Engineer: The target is a DUF6455 domain-containing protein from Roseobacteraceae, possibly just one domain of it: MHDLDKLKRHAALFDEMAQLQDVDLEQAMLDGHLSIPDLDDAVLRCANCKEPRACAVWQAQQSVPVIQPPAYCQNQELFTELKEG

The starting nanobody is: QVQLQESGGGLVQPGGSLRLSCAASGRTFVSSSMGWFRQAPGKGREFVASIFFIGSATDYTDSVKGRFTISRDNAKNTMYLQMNNLKPEDTATYYCARGRRGGGGYSPEDYEHWGQGTQVTVSS

Backbone model:
């Protein structure tokens, strides 16, 4: 598997997870609440997740907004911080 | 309503430098790539460079490697293409483009939003 393809896939999963929680990642970056290193770390945490298929299936079943990601999500803390910010 | 606006084109001598800018407005997805394409008269749009927003992963067509550098300023939502050691064959209209969520690559079909283009002319 091409490493860039894996990065893009997990970036898309992370992006959709944020959108399901009504978190606007691009706006958070423009407001200075989310840095590029924070995004890199978040996508790397997502890429180390052992449940990417379960994550994708769960996301497809949801209506917006959701309160929090599934328990296995490696970015729970980040999303909590962004929702409070 | 994503809008892309290029600037920075112009006329330069061979060996010269230009920096192109692409200001983006409207909401975008952080999982999208952005890219630069160029089009000479009578030809299709060809890939020049791309940057994947997360990870800052970049790619370039072989003919510009070592001479062009793509970058992004997130605070200004602006992408740049620094073009050094310009050659007459670099003469073209340069377009910035934004890919779909999780997308972006070497083909124009991978991109859903385009700017209007800025002219770069390298003449000896």
């Amino acid at each position: 598997m091409h490493d860039l393809d894996k990065l893009k896939r997990h970036a898309a999963l992370f992006d959709e997870m944020a959108q399901l929680q009504d978190v606007d990642l691009e706006q958070a970056m423009l407001d200075g609440h989310l840095s590029i290193p924070d995004l890199d770390d978040a996508v790397l945490r997502c890429a180390n997740c052992k449940e990417p298929r379960a994550c994708a299936v769960w996301q497809a079943q949801q209506s917006v907004p959701v309160i929090q990601p599934p328990a296995y999500c490696q970015n729970q803390e980040l999303f909590t911080e962004l929702k409070e910010g | 309503q994503v809008q892309l606006q290029e600037s920075g084109g112009g006329l330069v001598q061979p060996g010269g430098s230009l920096r192109l800018s692409c200001a983006a407005s409207g909401r975008t997805f952080v999982s999208s790539s952005m890219g630069w394409f160029r089009q000479a008269p009578g030809k299709g749009r060809e890939f020049v460079a791309s940057i994947f927003f997360i990870g800052s992963a970049t790619d370039y067509t072989d003919s510009v490697k070592g001479r062009f550098t793509i970058s992004r300023d997130n605070a200004k939502n602006t992408m740049y293409l620094q073009m050094n050691n310009l050659k007459p064959e670099d003469t073209a209209t340069y377009y910035c483009a934004r890919g779909r969520r999780g997308g972006g690559g070497y083909s124009p079909e991978d991109y859903e939003h385009w700017g209007q283009g800025t002219q770069v002319t390298v003449s000896s």

Where is the site?

Analyst: On the target's helices, between L4 and L44, where hydrophobic and charged side chains mix. Numbering is sequential along each chain, with no antibody scheme. Every structure and binding verdict here is a computed prediction, not a measurement. The starting nanobody has no reliably modelled position on the target.

Engineer: What does the first round, I54D in the nanobody's CDR2, do?

Analyst: It is predicted to diminish binding. A branched hydrocarbon becomes an acid, but neither version docks convincingly, so contacts cannot say why.

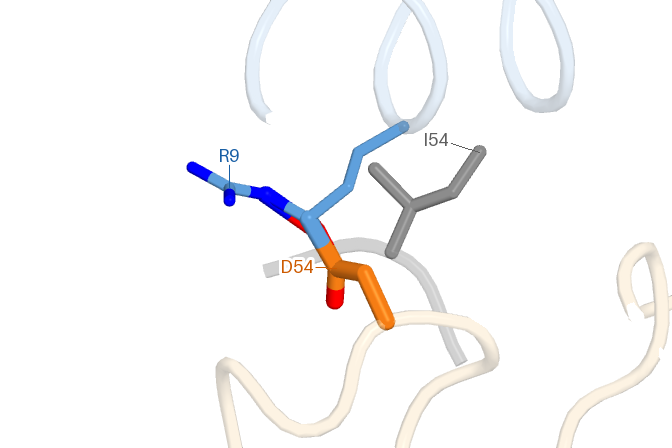
I54D near target R9, with the old binder laid onto the new pose; the old side chain is gray, the new one orange and target residues blue. The close-ups each come from a single predicted structure, whose polar contacts are dashed; the text counts only contacts that most of the models share.

Engineer: And F52S, in the same loop?

Analyst: That is expected to hurt. Losing the ring may remove useful hydrophobic surface, though the placement stays uncertain.

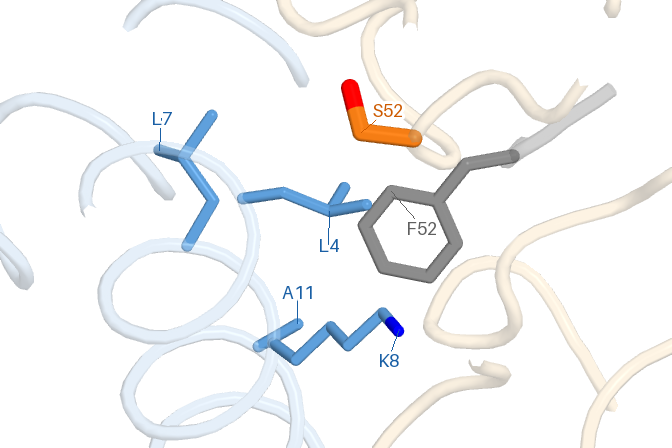
F52S with target L4, L7, K8 and A11.

Engineer: What about V30K in CDR1?

Analyst: The variant is a poorer predicted binder. A long, charged side chain replaces a compact nonpolar one, with no dependable contacts to interpret.

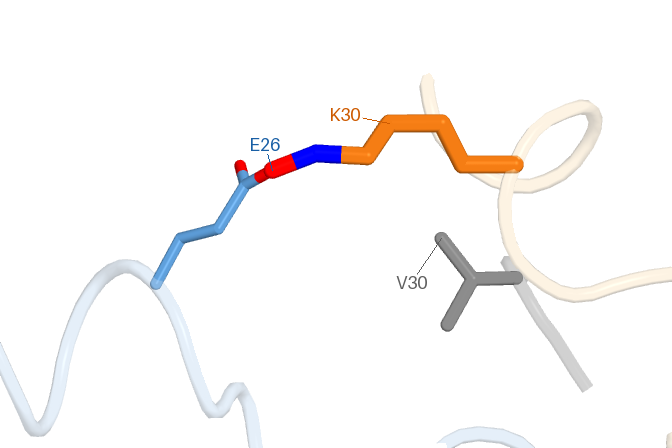
V30K near target E26, with the old binder laid onto the new pose.

Engineer: Suppose I54L comes with G103M in CDR3.

Analyst: The pair is predicted to be damaging. One swap moves a branch point and the other adds bulk to a glycine run; the unsettled model implicates neither in particular.

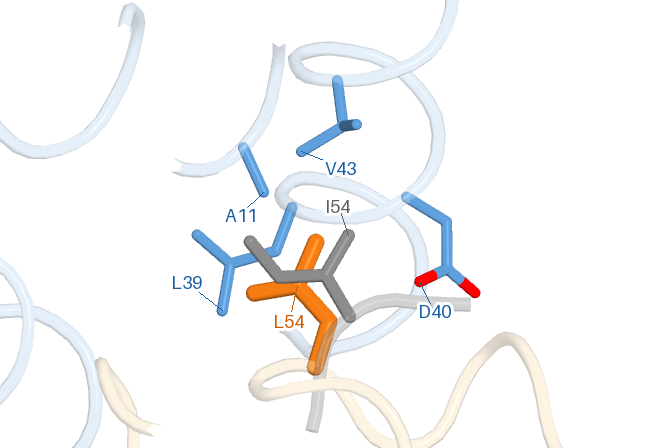
I54L with target A11, L39, D40 and V43.

Engineer: How do S31N and S33R fare in CDR1?

Analyst: They are predicted to diminish binding. Both small serines become larger polar residues, and no clear interface emerges.

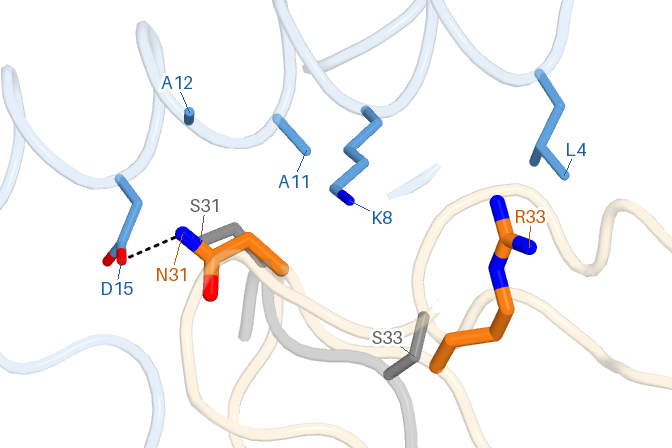
S31N and S33R with target L4, K8, A11, A12 and D15.

Engineer: And S31Y with F52M?

Analyst: This too is a poorer predicted binder. CDR1 gains a ring and CDR2 loses one, but the docking is too doubtful to explain the result.

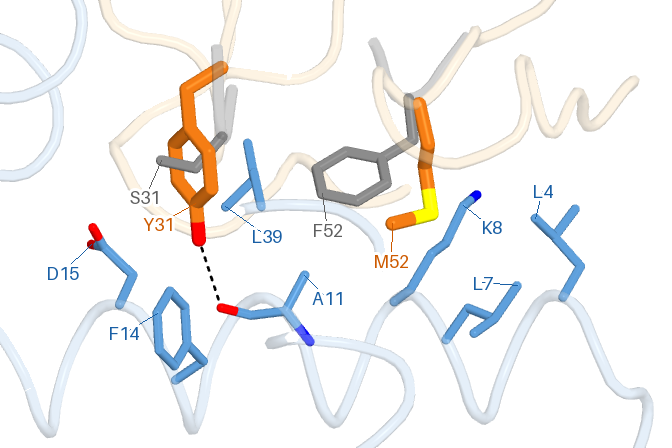
S31Y and F52M near target L7, K8, A11 and D15, with the old binder laid onto the new pose.

Engineer: What about S31R with G104A in CDR3?

Analyst: They are expected to hurt. Adding a positive charge and a methyl group leaves the nanobody without a definite place to sit.

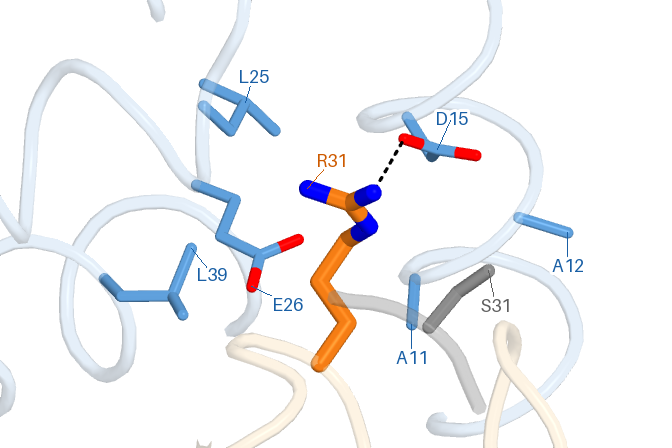
S31R with target A11, A12, D15 and E26.

Engineer: Next, V30F and F52E?

Analyst: That combination is predicted to be damaging. Position 30 grows and position 52 turns acidic, with no trustworthy contacts for either.

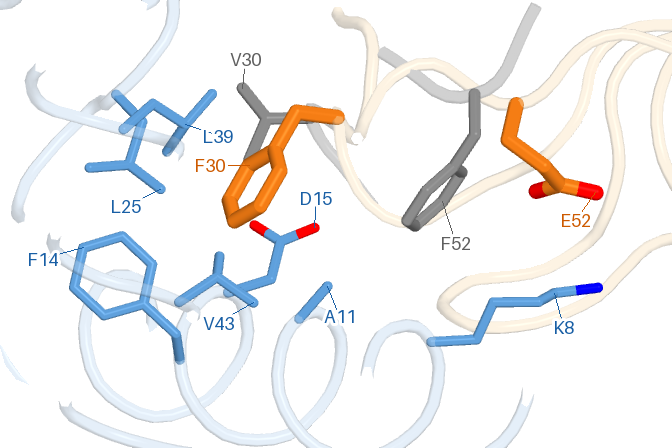
V30F and F52E with target K8, A11, F14, L25 and L39.

Engineer: What of R27K in CDR1 with R101H in CDR3?

Analyst: They are predicted to diminish binding. Lysine keeps its positive charge while histidine is mostly neutral, but whether that matters is unresolved.

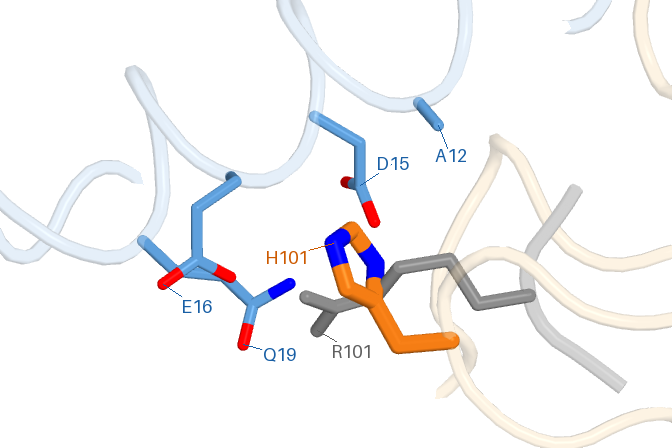
R101H with target A12, D15, E16 and Q19.

Engineer: And S31Y paired with F52Q?

Analyst: It is a poorer predicted binder, again without a firm pose. The starting sequence remains the best design so far.

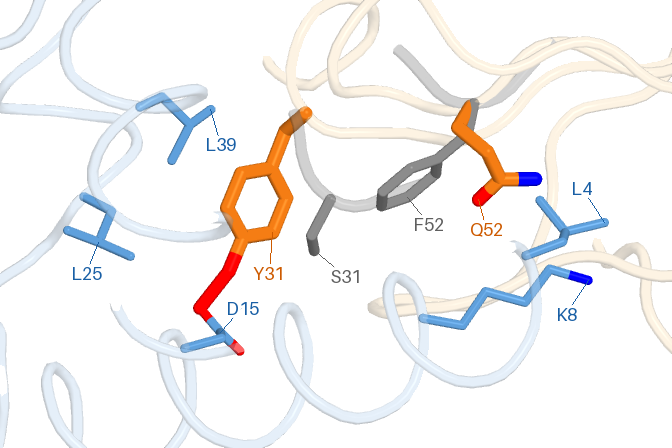
S31Y and F52Q near target L4, K8 and D15, with the old binder laid onto the new pose.

Engineer: What does G104I do alone in CDR3?

Analyst: It is predicted to boost binding, and the nanobody now takes a definite position. I104 rests against target K8 and hydrogen-bonds to it through the backbone. Lysine's long hydrocarbon stem can suit a nonpolar neighbor, and replacing glycine may also steady the loop. This becomes the best design so far.

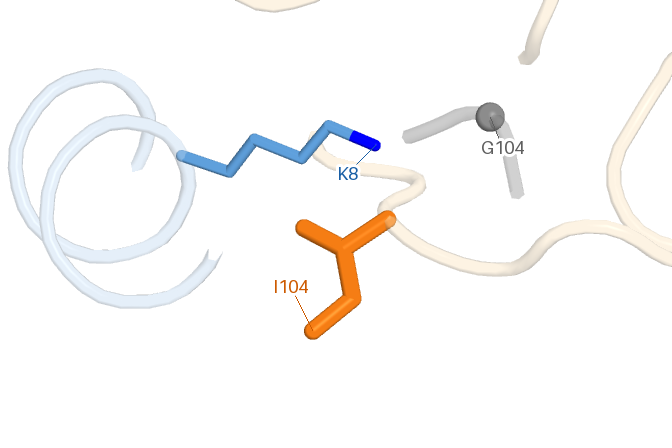
G104I beside target K8, with the old binder laid onto the new pose.

Engineer: Building on that, what about F52D with Y106E in CDR3?

Analyst: They are expected to hurt badly. Beforehand, nanobody F52 lies against target L7, K8 and A11, while Y106 grazes L4, D5 and K8; afterwards the pose is uncertain. An acid plausibly suits the largely nonpolar surface under F52 poorly, though the two swaps cannot be separated.

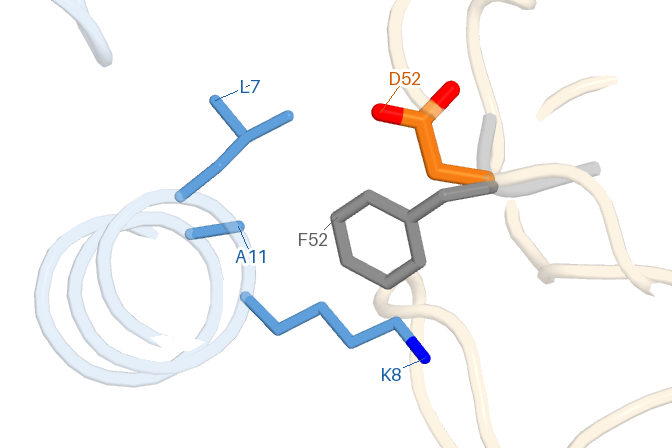
F52D near target L7, K8 and A11, with the variant laid onto the earlier design's pose.

Engineer: And G102R, also in CDR3?

Analyst: It is predicted to diminish binding sharply. The glycine only brushes target A12, and with arginine the model loses its clear placement. The loop may need glycine's small size or flexibility here.

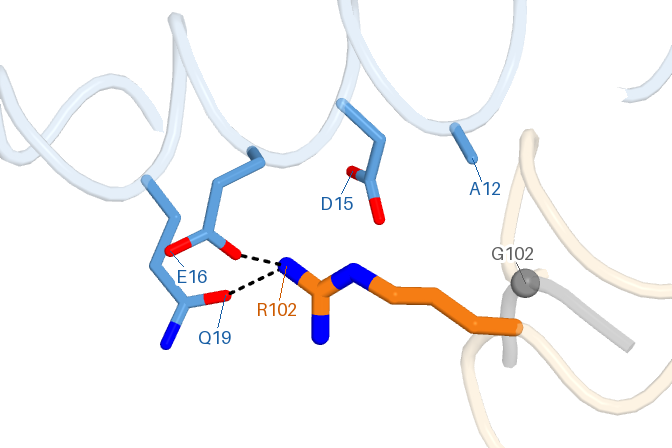
G102R with target A12, D15, E16 and Q19.

Engineer: How does G55T in CDR2 do?

Analyst: It is predicted to be tolerated, with essentially no change. Threonine keeps glycine's backbone hydrogen bond to target D40 and also leans on that residue. There seems to be room for a side chain, but this one is not carried forward.

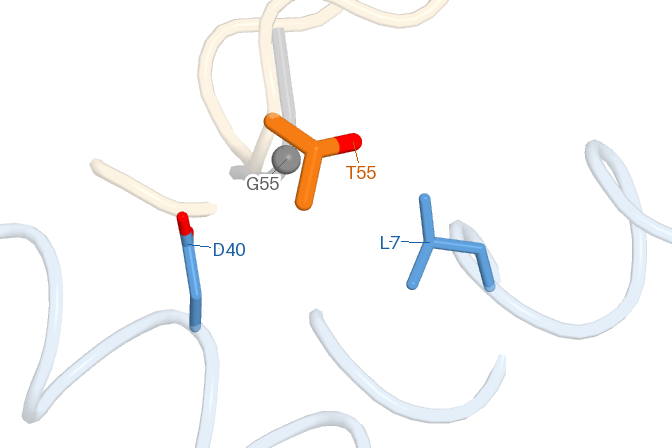
G55T with target L7 and D40.

Engineer: What about F29Y and S33G in CDR1?

Analyst: The variant is a poorer predicted binder. Nanobody F29 only skims target E26, as S33 does K8, and after the swaps the docking is unreliable. Such light contacts explain little.

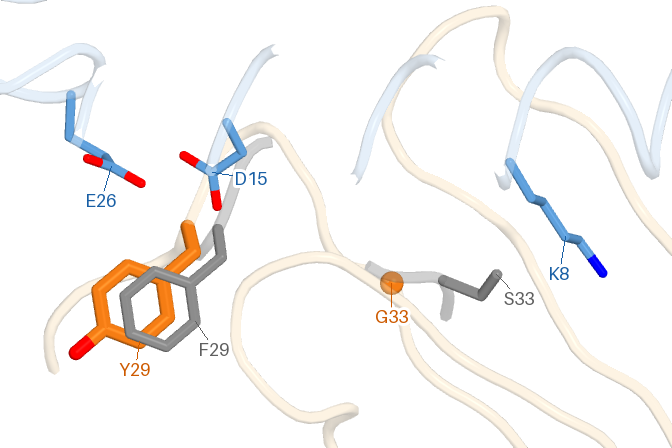
F29Y and S33G with target K8, D15 and E26.

Engineer: And F29Y with G55L?

Analyst: That pair is predicted to boost binding greatly. L55 keeps the backbone bond to target D40 and nestles against L7, D40 and L44, whereas Y29 merely grazes D15. Elsewhere, the backbone bond to target E26 passes from nanobody V30 to T28, R27 gains contact with E26, S31 meets A12, and I54 leaves A11.

Leucine reaching hydrophobic residues that threonine does not is a plausible reason, but neither swap is seen alone. Both join G104I in the best design so far.

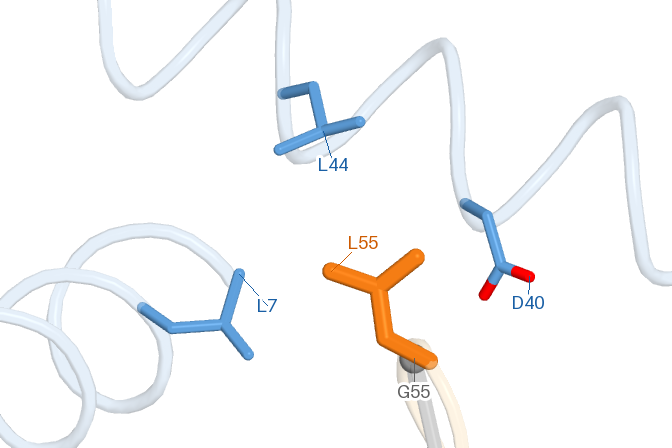
G55L with target L7, D40 and L44.

Engineer: What happens with T28R in CDR1 and I54E?

Analyst: They are predicted to be severely damaging. Nanobody T28 has that backbone bond to target E26, and I54 sits against L7, L39 and V43; the variant has no dependable pose. Placing a charge among those hydrocarbons is probably costly, which fits I54D too, although T28R may contribute.

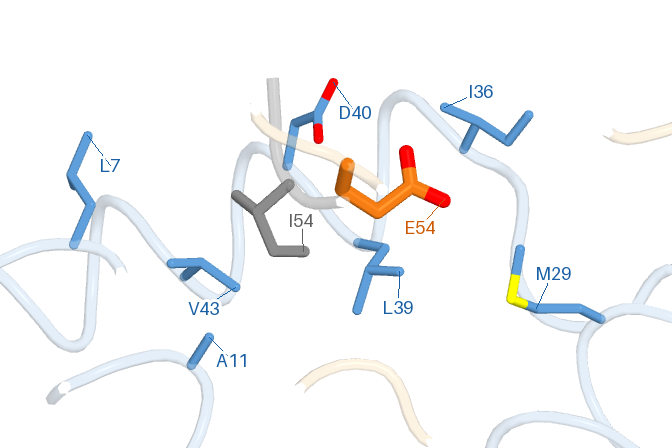
I54E with target L7, A11, L39, D40 and V43.

Engineer: How about G26A in CDR1 with Y106S?

Analyst: Together they are expected to help. Nanobody G26 lightly touches target E26, and Y106 skims L4, D5 and K8, but neither replacement keeps a steady contact. Nanobody R27 gives up its contact with E26 and its salt bridges to D24 and E26, and meets M29 instead. Y29 settles against target E26, and R101 against D15.

The benefit may therefore come indirectly from loop adjustments, with no way to credit either swap. Both enter the best design so far.

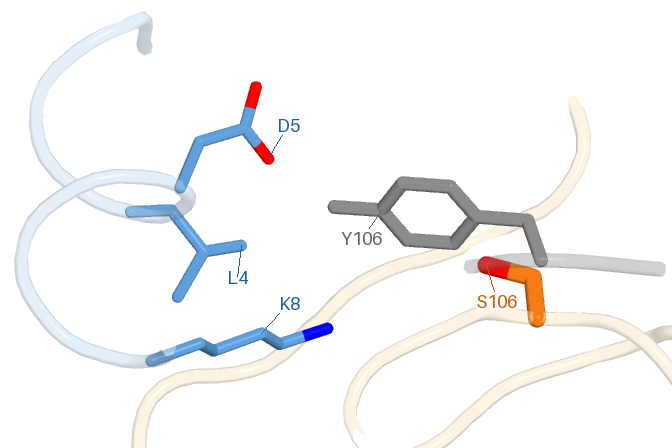
Y106S with target L4, D5 and K8.

Engineer: And S31H with I54L?

Analyst: That makes a far poorer predicted binder. Histidine keeps serine's contacts with target A12 and D15 and adds A11, but loses the hydrogen bond to D15. Leucine keeps L39 and V43 and gains A11, but loses L7 and D40. Nanobody F53 shifts from target L39 to I36, D59 leaves L4, and R101 no longer rests against D15, while V30 regains its backbone bond to E26.

The lost serine bond, the altered hydrophobic fit or both could be responsible. Neither swap is kept.

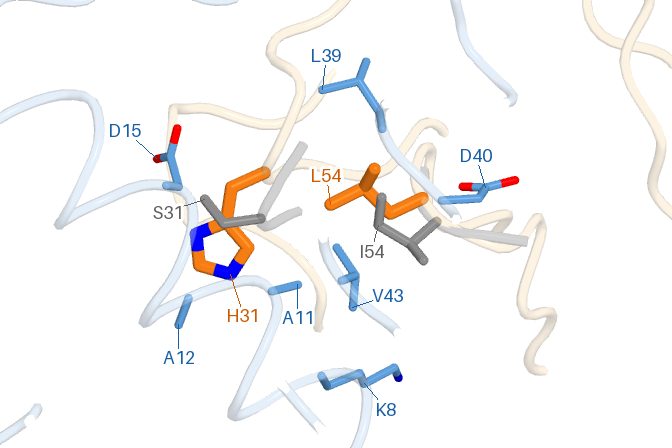
I54L and S31H with target A11, A12, D15, L39, D40 and V43.

Engineer: Which design comes out best overall?

Analyst: The one carrying G26A, F29Y, G55L, G104I and Y106S. It is a far better predicted binder than the start, with a confidently modelled interface.

Its sequence is: QVQLQESGGGLVQPGGSLRLSCAASARTYVSSSMGWFRQAPGKGREFVASIFFILSATDYTDSVKGRFTISRDNAKNTMYLQMNNLKPEDTATYYCARGRRGGIGSSPEDYEHWGQGTQVTVSS

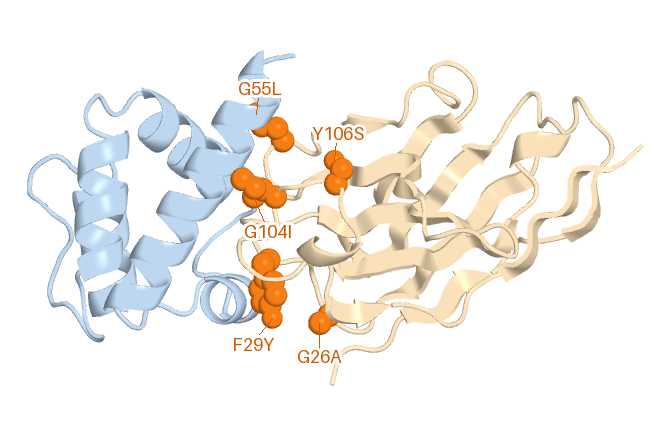
The final complex, with the target pale blue, the binder pale orange and side chains that differ from the start as orange spheres.

Engineer: So what does this target want from a binder?

Analyst: The predictions favor a hydrophobic CDR2. Nanobody F52 covers target K8 and A11, F53 meets M29 and L39, I54 fits against L7, L39, D40 and V43, and L55 touches L7 while its backbone bonds to D40.

In CDR1, they favor compact, nonpolar V30 against target D15, L25 and L39, and small, polar S31 hydrogen-bonding to D15. In CDR3, positively charged R101 forms salt bridges with target D15 and E26, and nonpolar I104 lies against K8 and R9. G104I is the only swap predicted to help on its own.

They argue against charge at nanobody positions 30 and 54, losing the ring at 52, and arginine at 102. Larger residues at 31, leucine at 54 and histidine at 101 also look unfavorable, though that evidence comes only from paired swaps.